Changing a minibinder against a DUF4258 domain-containing protein

The starting design is a 91-residue minibinder of three helices, set against a DUF4258 domain-containing protein from Chloroflexota. Every structure and binding effect described here is a computer prediction, with none measured.

Target sequence: MDIASILDLFKRAVRGRQLKISLHALEEALVEHITRPEIETAMLNAQLLEDYPDWWLGPSCLLYGQTEAGRDLHIVAFYSGLPVTIITVYEPYPPKWVTPTLRGGYRQ

Starting design: SNMTAEELRKRVESEAKAAMKELRRRHAKAGPEDRPEVARMGDPHIRGYYGALFLIDAMAEAGDEEAVRSAKRLRAKIKDFERKFDELMRQ

The two are predicted to dock like this:
């Protein structure tokens, strides 16, 4: 799938109420106080950061989007079709992420 | 073919072992400019492992008792992988 088609699939999933959230993603969201509306808003304005079309369990990607309040979210999802499954969600921070779009090399 | 929860867990555990070995190898050769690429190599594995856990959790919800045990074991293994990966990237 091309980038535009992938992003359109996620928008359709949000608008059609066809998002599933994995147990792991729910646990991560609770820890970081990320709400479902925040996830949905971020997906509607997301850009694709990394694409993994050949993962043996199905194609997945890393999305970056913002909540209405400007909170930066990373969302990992499978995109084989509808419904879309969110595998994990978190707010990117140093040292792993220097900015929401730039990976760090870690270290202290 | 359809894999059982146990087969899926064992496949992921085998791939995780191989992935950590390769990540350590790449990290040992990496200069400062290459370290973000080592980090990029590791994330897709973790994401895939949680994807596999999602599938096993679905089998457990459907009443597969072996899948309940496999999910518990795989979750612990993924957490161990994440810890080791983070430790590696902080060296």
């Amino acid at each position: 799938m091309d980038i535009a088609s992938i992003l359109d699939l996620f928008k359709r999933a949000v608008r059609g109420r066809q998002l599933k959230i994995s147990l792991h993603a729910l646990e991560e969201a609770l820890v970081e106080h990320i709400t479902r509306p925040e996830i949905e808003t971020a997906m509607l304005n997301a850009q694709l950061l990394e694409d993994y079309p050949d993962w043996w369990l199905g194609p997945s990607c890393l999305l970056y989007g913002q909540t209405e309040a400007g909170r930066d979210l990373h969302i990992v999802a499978f995109y084989s079709g509808l419904p879309v499954t969110i595998i994990t969600v978190y707010e990117p921070y140093p040292p792993k992420w220097v900015t929401p779009t730039l990976r760090g090399g870690y270290r202290q | 073919s359809n894999m059982t929860a146990e087969e899926l867990r064992k496949r992921v555990e085998s791939e995780a072992k191989a992935a950590m070995k390769e990540l350590r190898r790449r990290h040992a050769k990496a200069g400062p400019e290459d370290r973000p690429e080592v980090a990029r190599m590791g994330d897709p594995h973790i994401r895939g492992y949680y994807g596999a856990l999602f599938l096993i959790d679905a089998m457990a919800e459907a009443g597969d008792e072996e899948a309940v045990r496999s999910a518990k074991r795989l979750r612990a293994k993924i957490k161990d992988f994440e810890r080791k990966f983070d430790e590696l990237m902080r060296q």

The binder's helix 1 leans on target Trp56. Helix 2 runs across the target's strands and neighbouring loops, and helix 3 meets the target's C-terminal tail, around Lys96 and Arg103 to Arg107. Each round alters the template, meaning the best design so far. Residues belong to the binder unless marked as the target's.

Round 1 tries A39W/R40I/R75H. Ala39 grazes the target's tail, Arg40 rests on target Arg103, and Arg75 forms a salt bridge with target Glu27. The trio is predicted to weaken binding greatly. Trp39 reaches target Lys96 and Tyr106 and Ile40 still meets target Arg103, but His75 loses the bridge, and Arg35 lets go of target Gly105. The tail may be displaced, though no single change can be blamed.

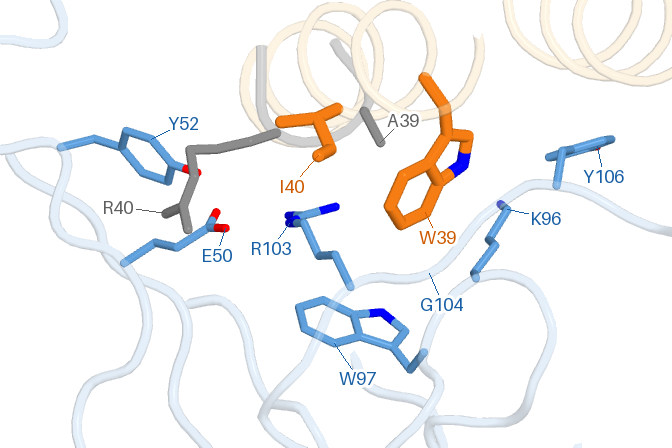
A39W and R40I near target Lys96, Arg103 and Tyr106, with old side chains gray, new ones orange and target residues blue. Throughout, dashed lines are the polar contacts of just the one model drawn; a bond that most other predictions lack is treated as absent in the text.

Round 2 makes D43N, where Asp43 forms a salt bridge with target Arg103. The variant scores far below the template, and its placement on the target becomes uncertain. Asparagine is nearly the same size but neutral, so the negative charge is probably what matters.

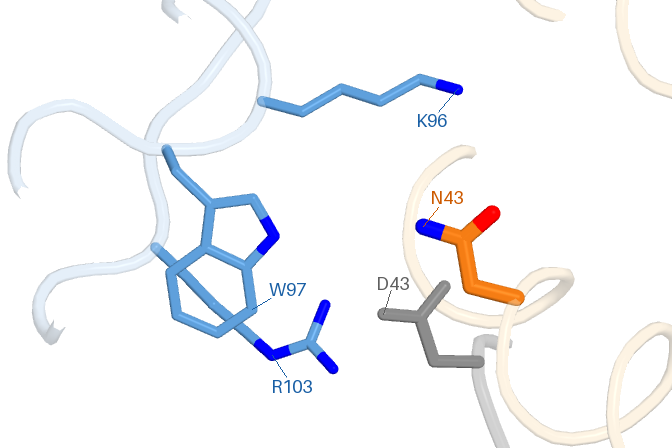
D43N beside target Lys96, Trp97 and Arg103.

Round 3 combines V12F/A52L/F54V. Val12 touches target Trp56, Ala52 brushes target Leu57, and Phe54 lies against target Ser22 and Thr85. The result is a poorer predicted binder. Leu52 gains contact with target Trp56 and Leu57, and Val54 trades target Thr85 for Ile87, while Phe12 finds no lasting partner. Added hydrophobic bulk apparently need not improve the fit.

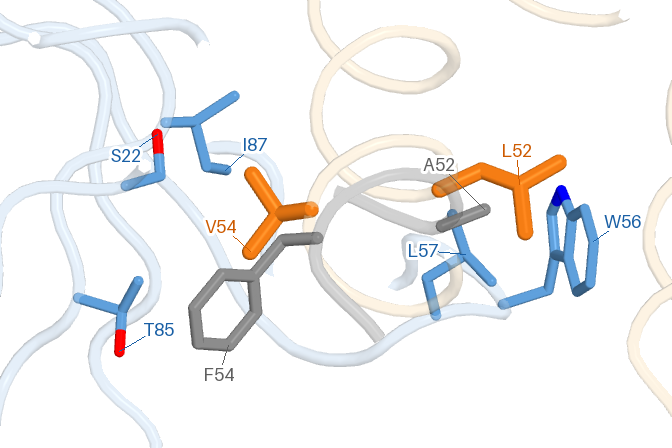
F54V and A52L among target Ser22, Trp56, Leu57, Thr85 and Ile87.

In round 4, E15F/A39I/Y50A replaces a glutamate hydrogen-bonded to target Trp56, the alanine beside the target's tail, and a tyrosine resting on target His24. Predicted binding weakens sharply. No reliable bound arrangement emerges, so lost contacts and crowding at position 39 cannot be told apart.

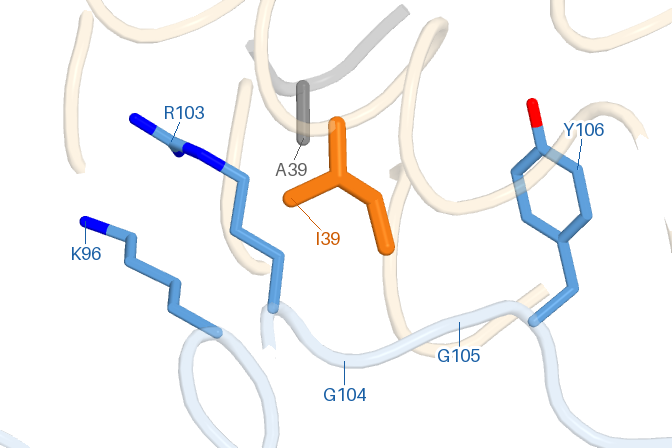
A39I near target Lys96 and Arg103 to Tyr106.

Round 5's Y49F removes the hydroxyl from a ring that touches target Trp55. The variant scores about level with the template. Phe49 has no consistent target contact, suggesting that this one contributes little.

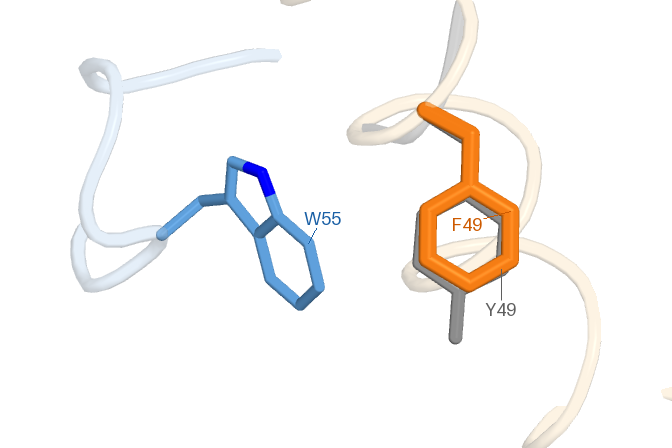
Y49F next to target Trp55.

Round 6 tests R40T, shortening the arginine that lies along target Arg103. This is predicted to weaken binding. Thr40 hardly reaches that residue, and Arg35 loses its hydrogen bond to the backbone of target Gly105. A long side chain may help hold the tail in place.

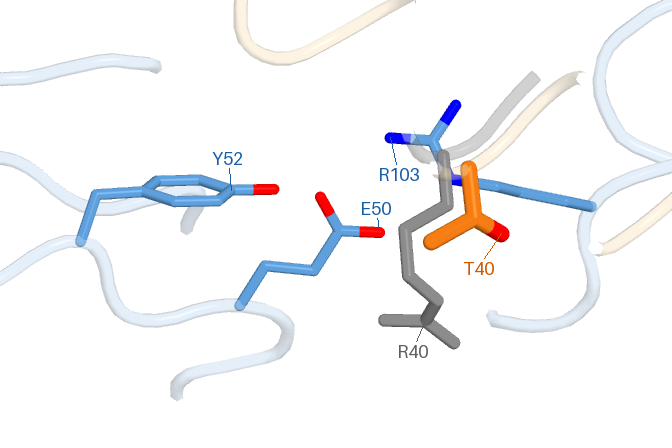
R40T with target Glu50, Tyr52 and Arg103.

Round 7 introduces D86Y. Asp86 has a salt bridge to target Lys96 and a hydrogen bond to target Tyr106. The design is a much poorer predicted binder. Tyr86 sits against target Tyr106 but makes neither bond, and Arg35 and Met89 both leave target Gly105. Lost charge or added bulk could be unsettling the tail.

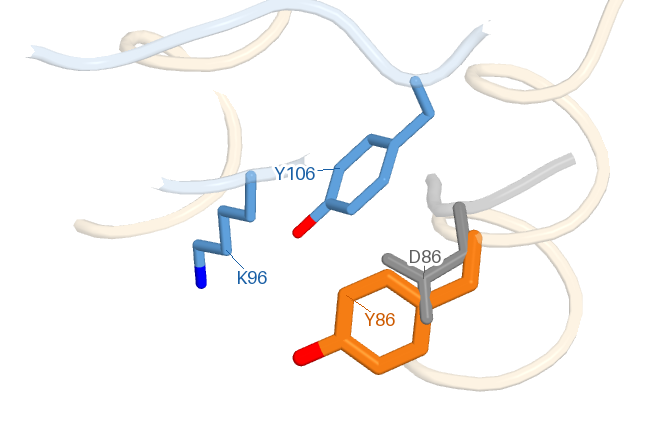
D86Y beside target Lys96 and Tyr106.

Round 8 brings R11I/M89N/Q91L. Arg11 lies on target Trp56, Met89 contacts target Gly105 and Tyr106 and pairs backbones with target Arg107, and Gln91 skims that same arginine. The set scores far below the template, with no dependable docking. Losing methionine's nonpolar contact is one possible cause among the three.

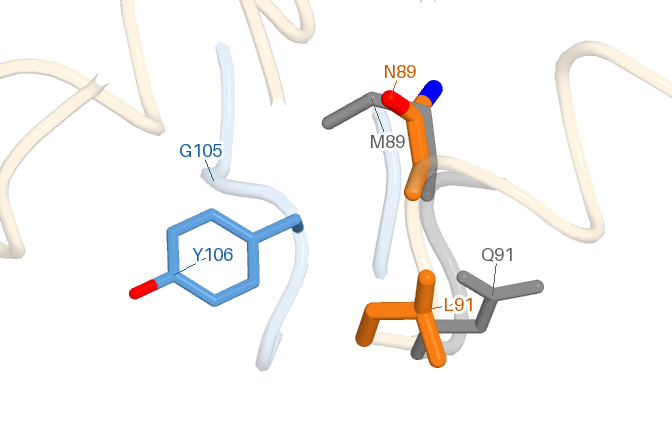
M89N and Q91L near target Gly105 and Tyr106.

Round 9 makes R90H, at a residue resting on target Tyr106. Predicted binding is essentially unchanged. His90 keeps that contact and adds target Gln108, while Asp86 loses its hydrogen bond to target Tyr106, a bond that therefore seems dispensable.

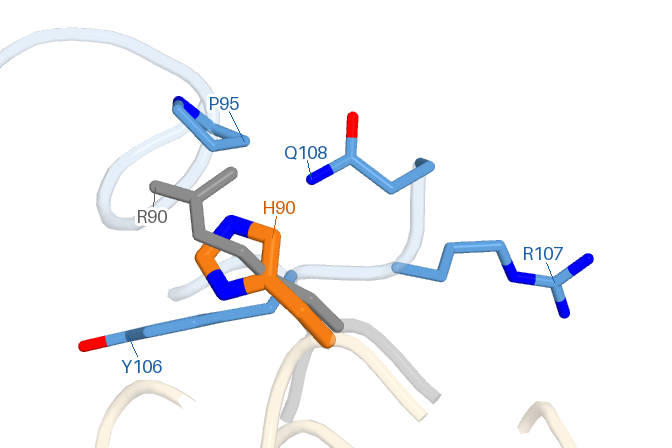
R90H with target Pro95, Tyr106, Arg107 and Gln108.

In round 10, L8I reshapes a side chain touching target Trp56. The two designs score about alike. Ile8 largely withdraws, but Met3 now meets that tryptophan and may compensate.

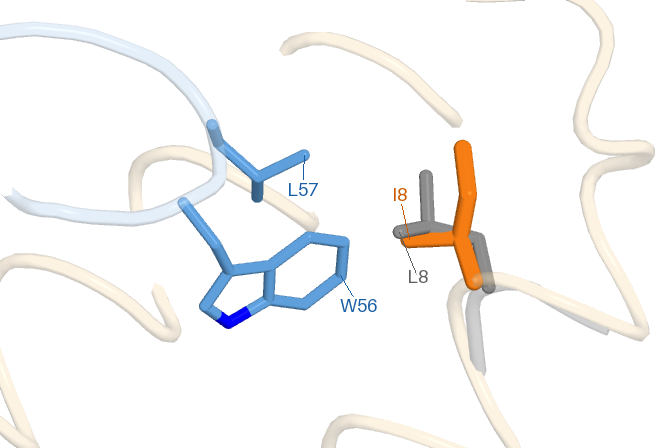
L8I near target Trp56 and Leu57.

Round 11 tries R11Y/R35H/F85H. Arg11 contacts target Trp56, Arg35 hydrogen-bonds to target Gly105, and Phe85 only brushes target Tyr106. Together they are predicted to weaken binding severely, and the binder has no trustworthy placement. Histidine may be too short to replace Arg35, but its effect is not isolated.

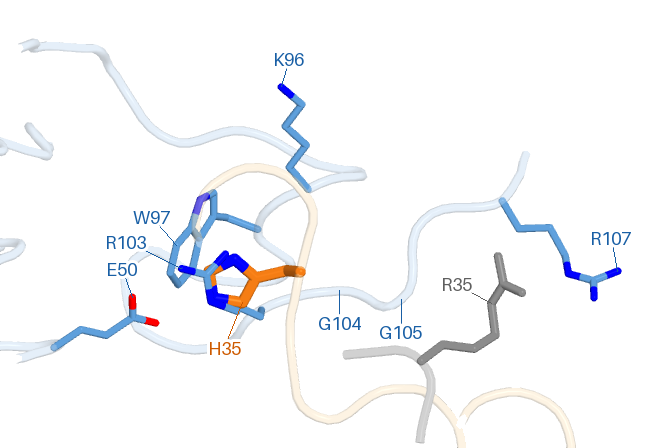
R35H near target Arg103 to Gly105 and Arg107, with the variant laid onto the earlier design's pose.

Round 12 returns to the arginine against target Arg103 with R40L. The variant scores far below the template. Leu40 preserves the contact, yet the bond from Arg35 to target Gly105 disappears, as with threonine and isoleucine. Position 40 seems to need polarity as well as reach among these charged neighbours.

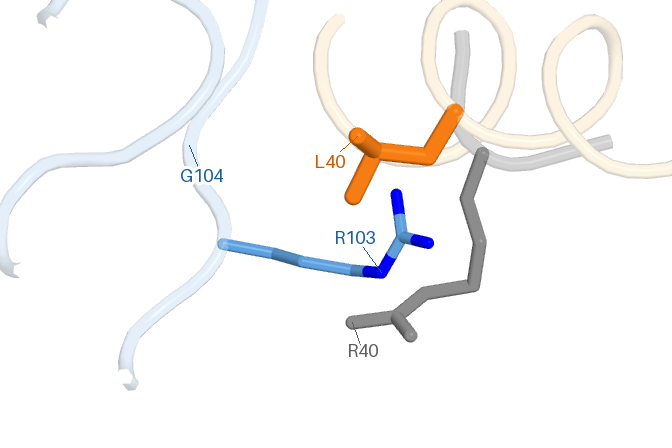
R40L beside target Arg103 and Gly104, with the old binder laid onto the new pose.

Round 13 applies R11S/L55R/R75F to residues that meet target Trp56, Leu57 and Glu27, respectively. This gives a much poorer predicted binder. Arg55 adds a hydrogen bond to the backbone of target Leu57, but Ser11 scarcely reaches its partner and Phe75 has none. The new bond may not repay those losses or the cost of placing a charge beside leucine.

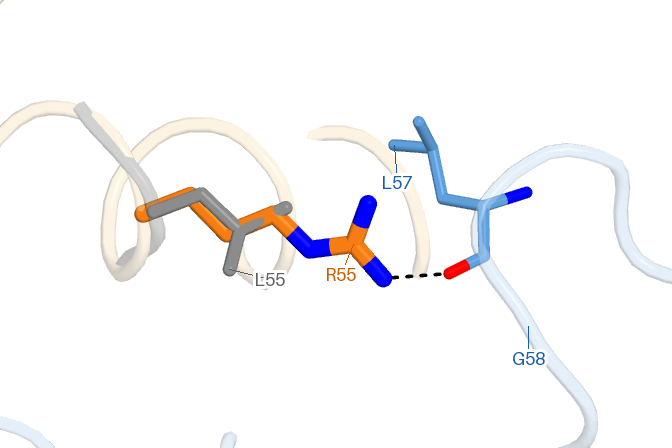
L55R next to target Leu57 and Gly58.

Round 14 makes R35P/A39H/R90V along the target's tail, where Arg35 bonds to target Gly105, Ala39 makes glancing contact, and Arg90 touches target Tyr106. Predicted binding weakens greatly. His39 and the Val90 backbone form new hydrogen bonds to the tail, but Pro35 disengages, the binder shifts, and Arg47 loses its salt bridge to target Glu50. The local gains appear to come at the expense of the wider fit.

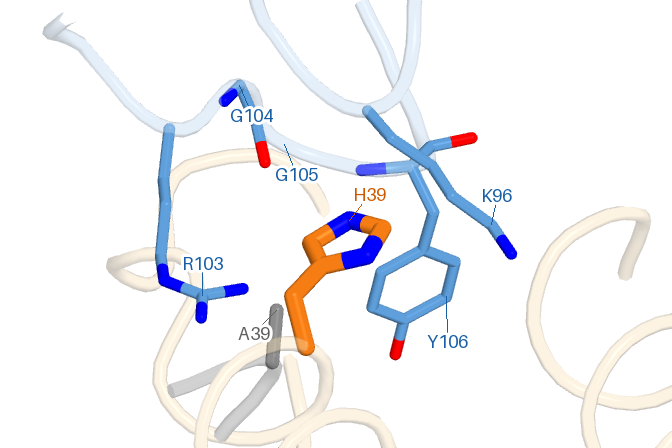
A39H with target Lys96 and Arg103 to Tyr106.

Round 15 tests R75H alone, replacing the salt bridge partner of target Glu27. It scores roughly the same as the template, although His75 only grazes that glutamate. The bridge seems to be worth little, which points to positions 39 and 40 as the trouble in round 1.

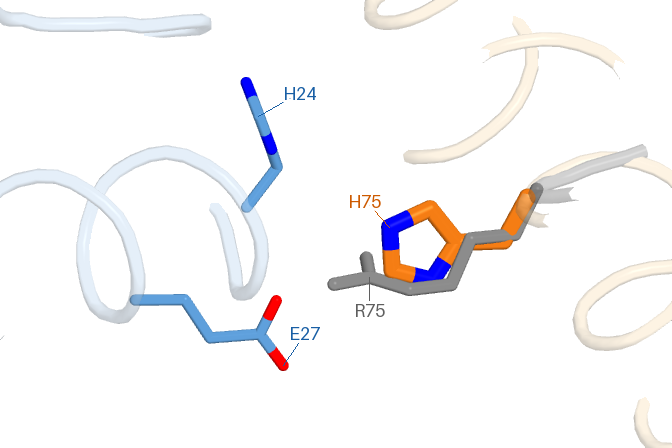
R75H near target His24 and Glu27.

Round 16 introduces P44Q, where a proline within helix 2 touches target Tyr52. The change is predicted to strengthen binding, and the variant becomes the template. Gln44 keeps the contact, Arg40 gains a hydrogen bond to target Tyr52, and Ala39 settles against target Tyr106, though Asp86 loses its bond there. Proline cannot donate a backbone hydrogen bond, so replacing it may let the helix seat better.

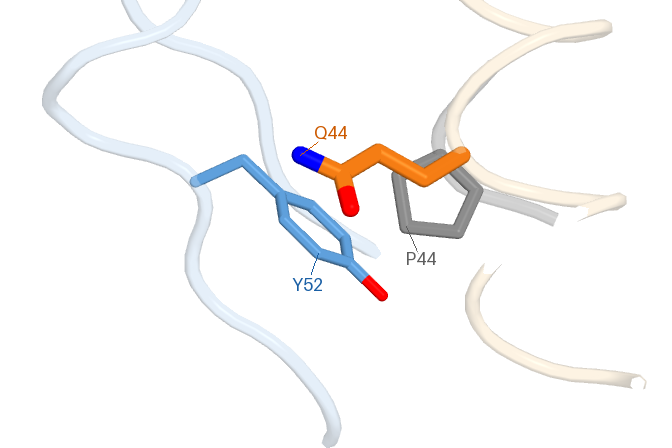
P44Q beside target Tyr52.

Round 17 adds R40Q/R47V/E61M. Arg40 contacts target Tyr52 and Arg103. Arg47 bridges to target Glu50 and touches target Leu62 and Val76, close to the like charge of target Arg103, while Glu61 has no regular partner. Predicted binding stays about even, and these changes are not kept. Gln40, still long and polar, meets target Glu50 and Arg103, Val47 lies on target Tyr52 and Val76, and Met61 stays unengaged. Asp43 gains a bridge to target Lys96. Neither arginine's charge looks essential in this combination.

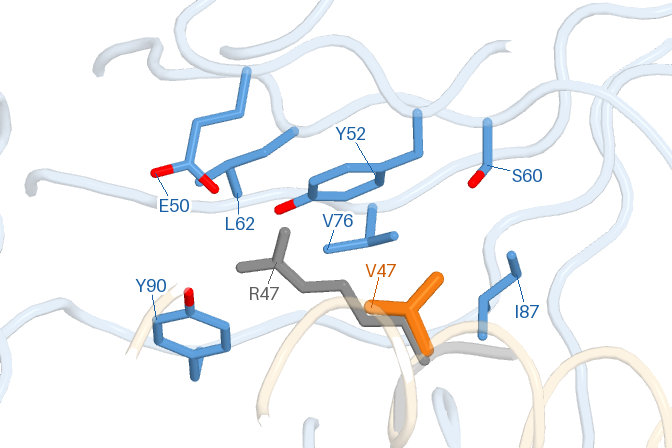
R47V among target Glu50, Tyr52, Leu62 and Val76.

Round 18 tries R47F/Y50R/F54H. Arg47 again starts out paired with target Glu50, Tyr50 rests on target His24, and Phe54 covers target Ser22, Thr85 and Ile87. The variant scores above the template and replaces it. Phe47 fits against target Tyr52, Val76 and Thr88. Arg50 hydrogen-bonds to target His24 and Thr88 and forms a salt bridge with target Glu28, while His54 keeps target Ser22 and Thr85. Asp43 bridges to target Lys96, and Arg40 gives up its bond to target Tyr52. A ring on the largely nonpolar patch and a positive charge near the glutamate plausibly suit the surface, but the credit belongs to the group.

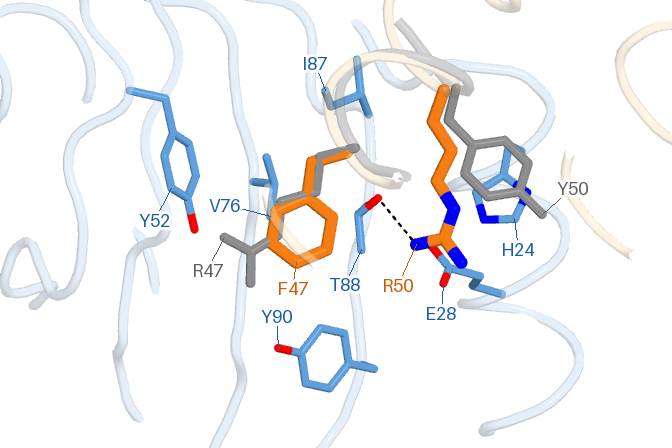
R47F and Y50R with target His24, Glu28, Tyr52, Val76 and Thr88.

The best design overall carries P44Q/R47F/Y50R/F54H. It is a far better predicted binder than the starting design, with a confidently modelled interface.

Final design: SNMTAEELRKRVESEAKAAMKELRRRHAKAGPEDRPEVARMGDQHIFGYRGALHLIDAMAEAGDEEAVRSAKRLRAKIKDFERKFDELMRQ

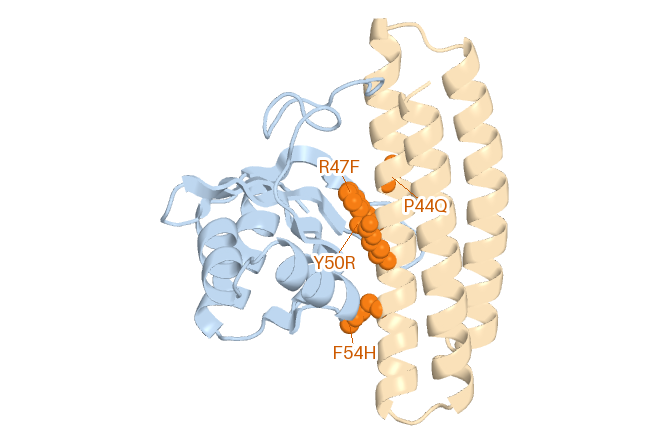
The whole final complex, with the target pale blue, the binder pale orange and side chains that differ from the start as orange spheres.

The predictions favor a binder whose helix 2 carries most of the interface. At the target's tail, they favor a negative charge at 43 facing target Arg103 and Lys96, a long polar side chain at 40, and Asp86 over tyrosine. Arg35, Met89 and the small Ala39 also seem worth keeping, though they were only changed in groups. Over the target's strands, the predictions favor glutamine over proline at 44 and, as a set, an aromatic ring at 47, arginine at 50 reaching target Glu28, and histidine at 54. Arg11 and Glu15 stay against target Trp56, and Leu55 against target Leu57, while positions 8, 49, 75 and 90 tolerate the single changes tried. The changes to avoid are neutralizing Asp43, putting a short or hydrophobic residue at 40, and probably adding bulk beside the target's tail, even where it creates new contacts.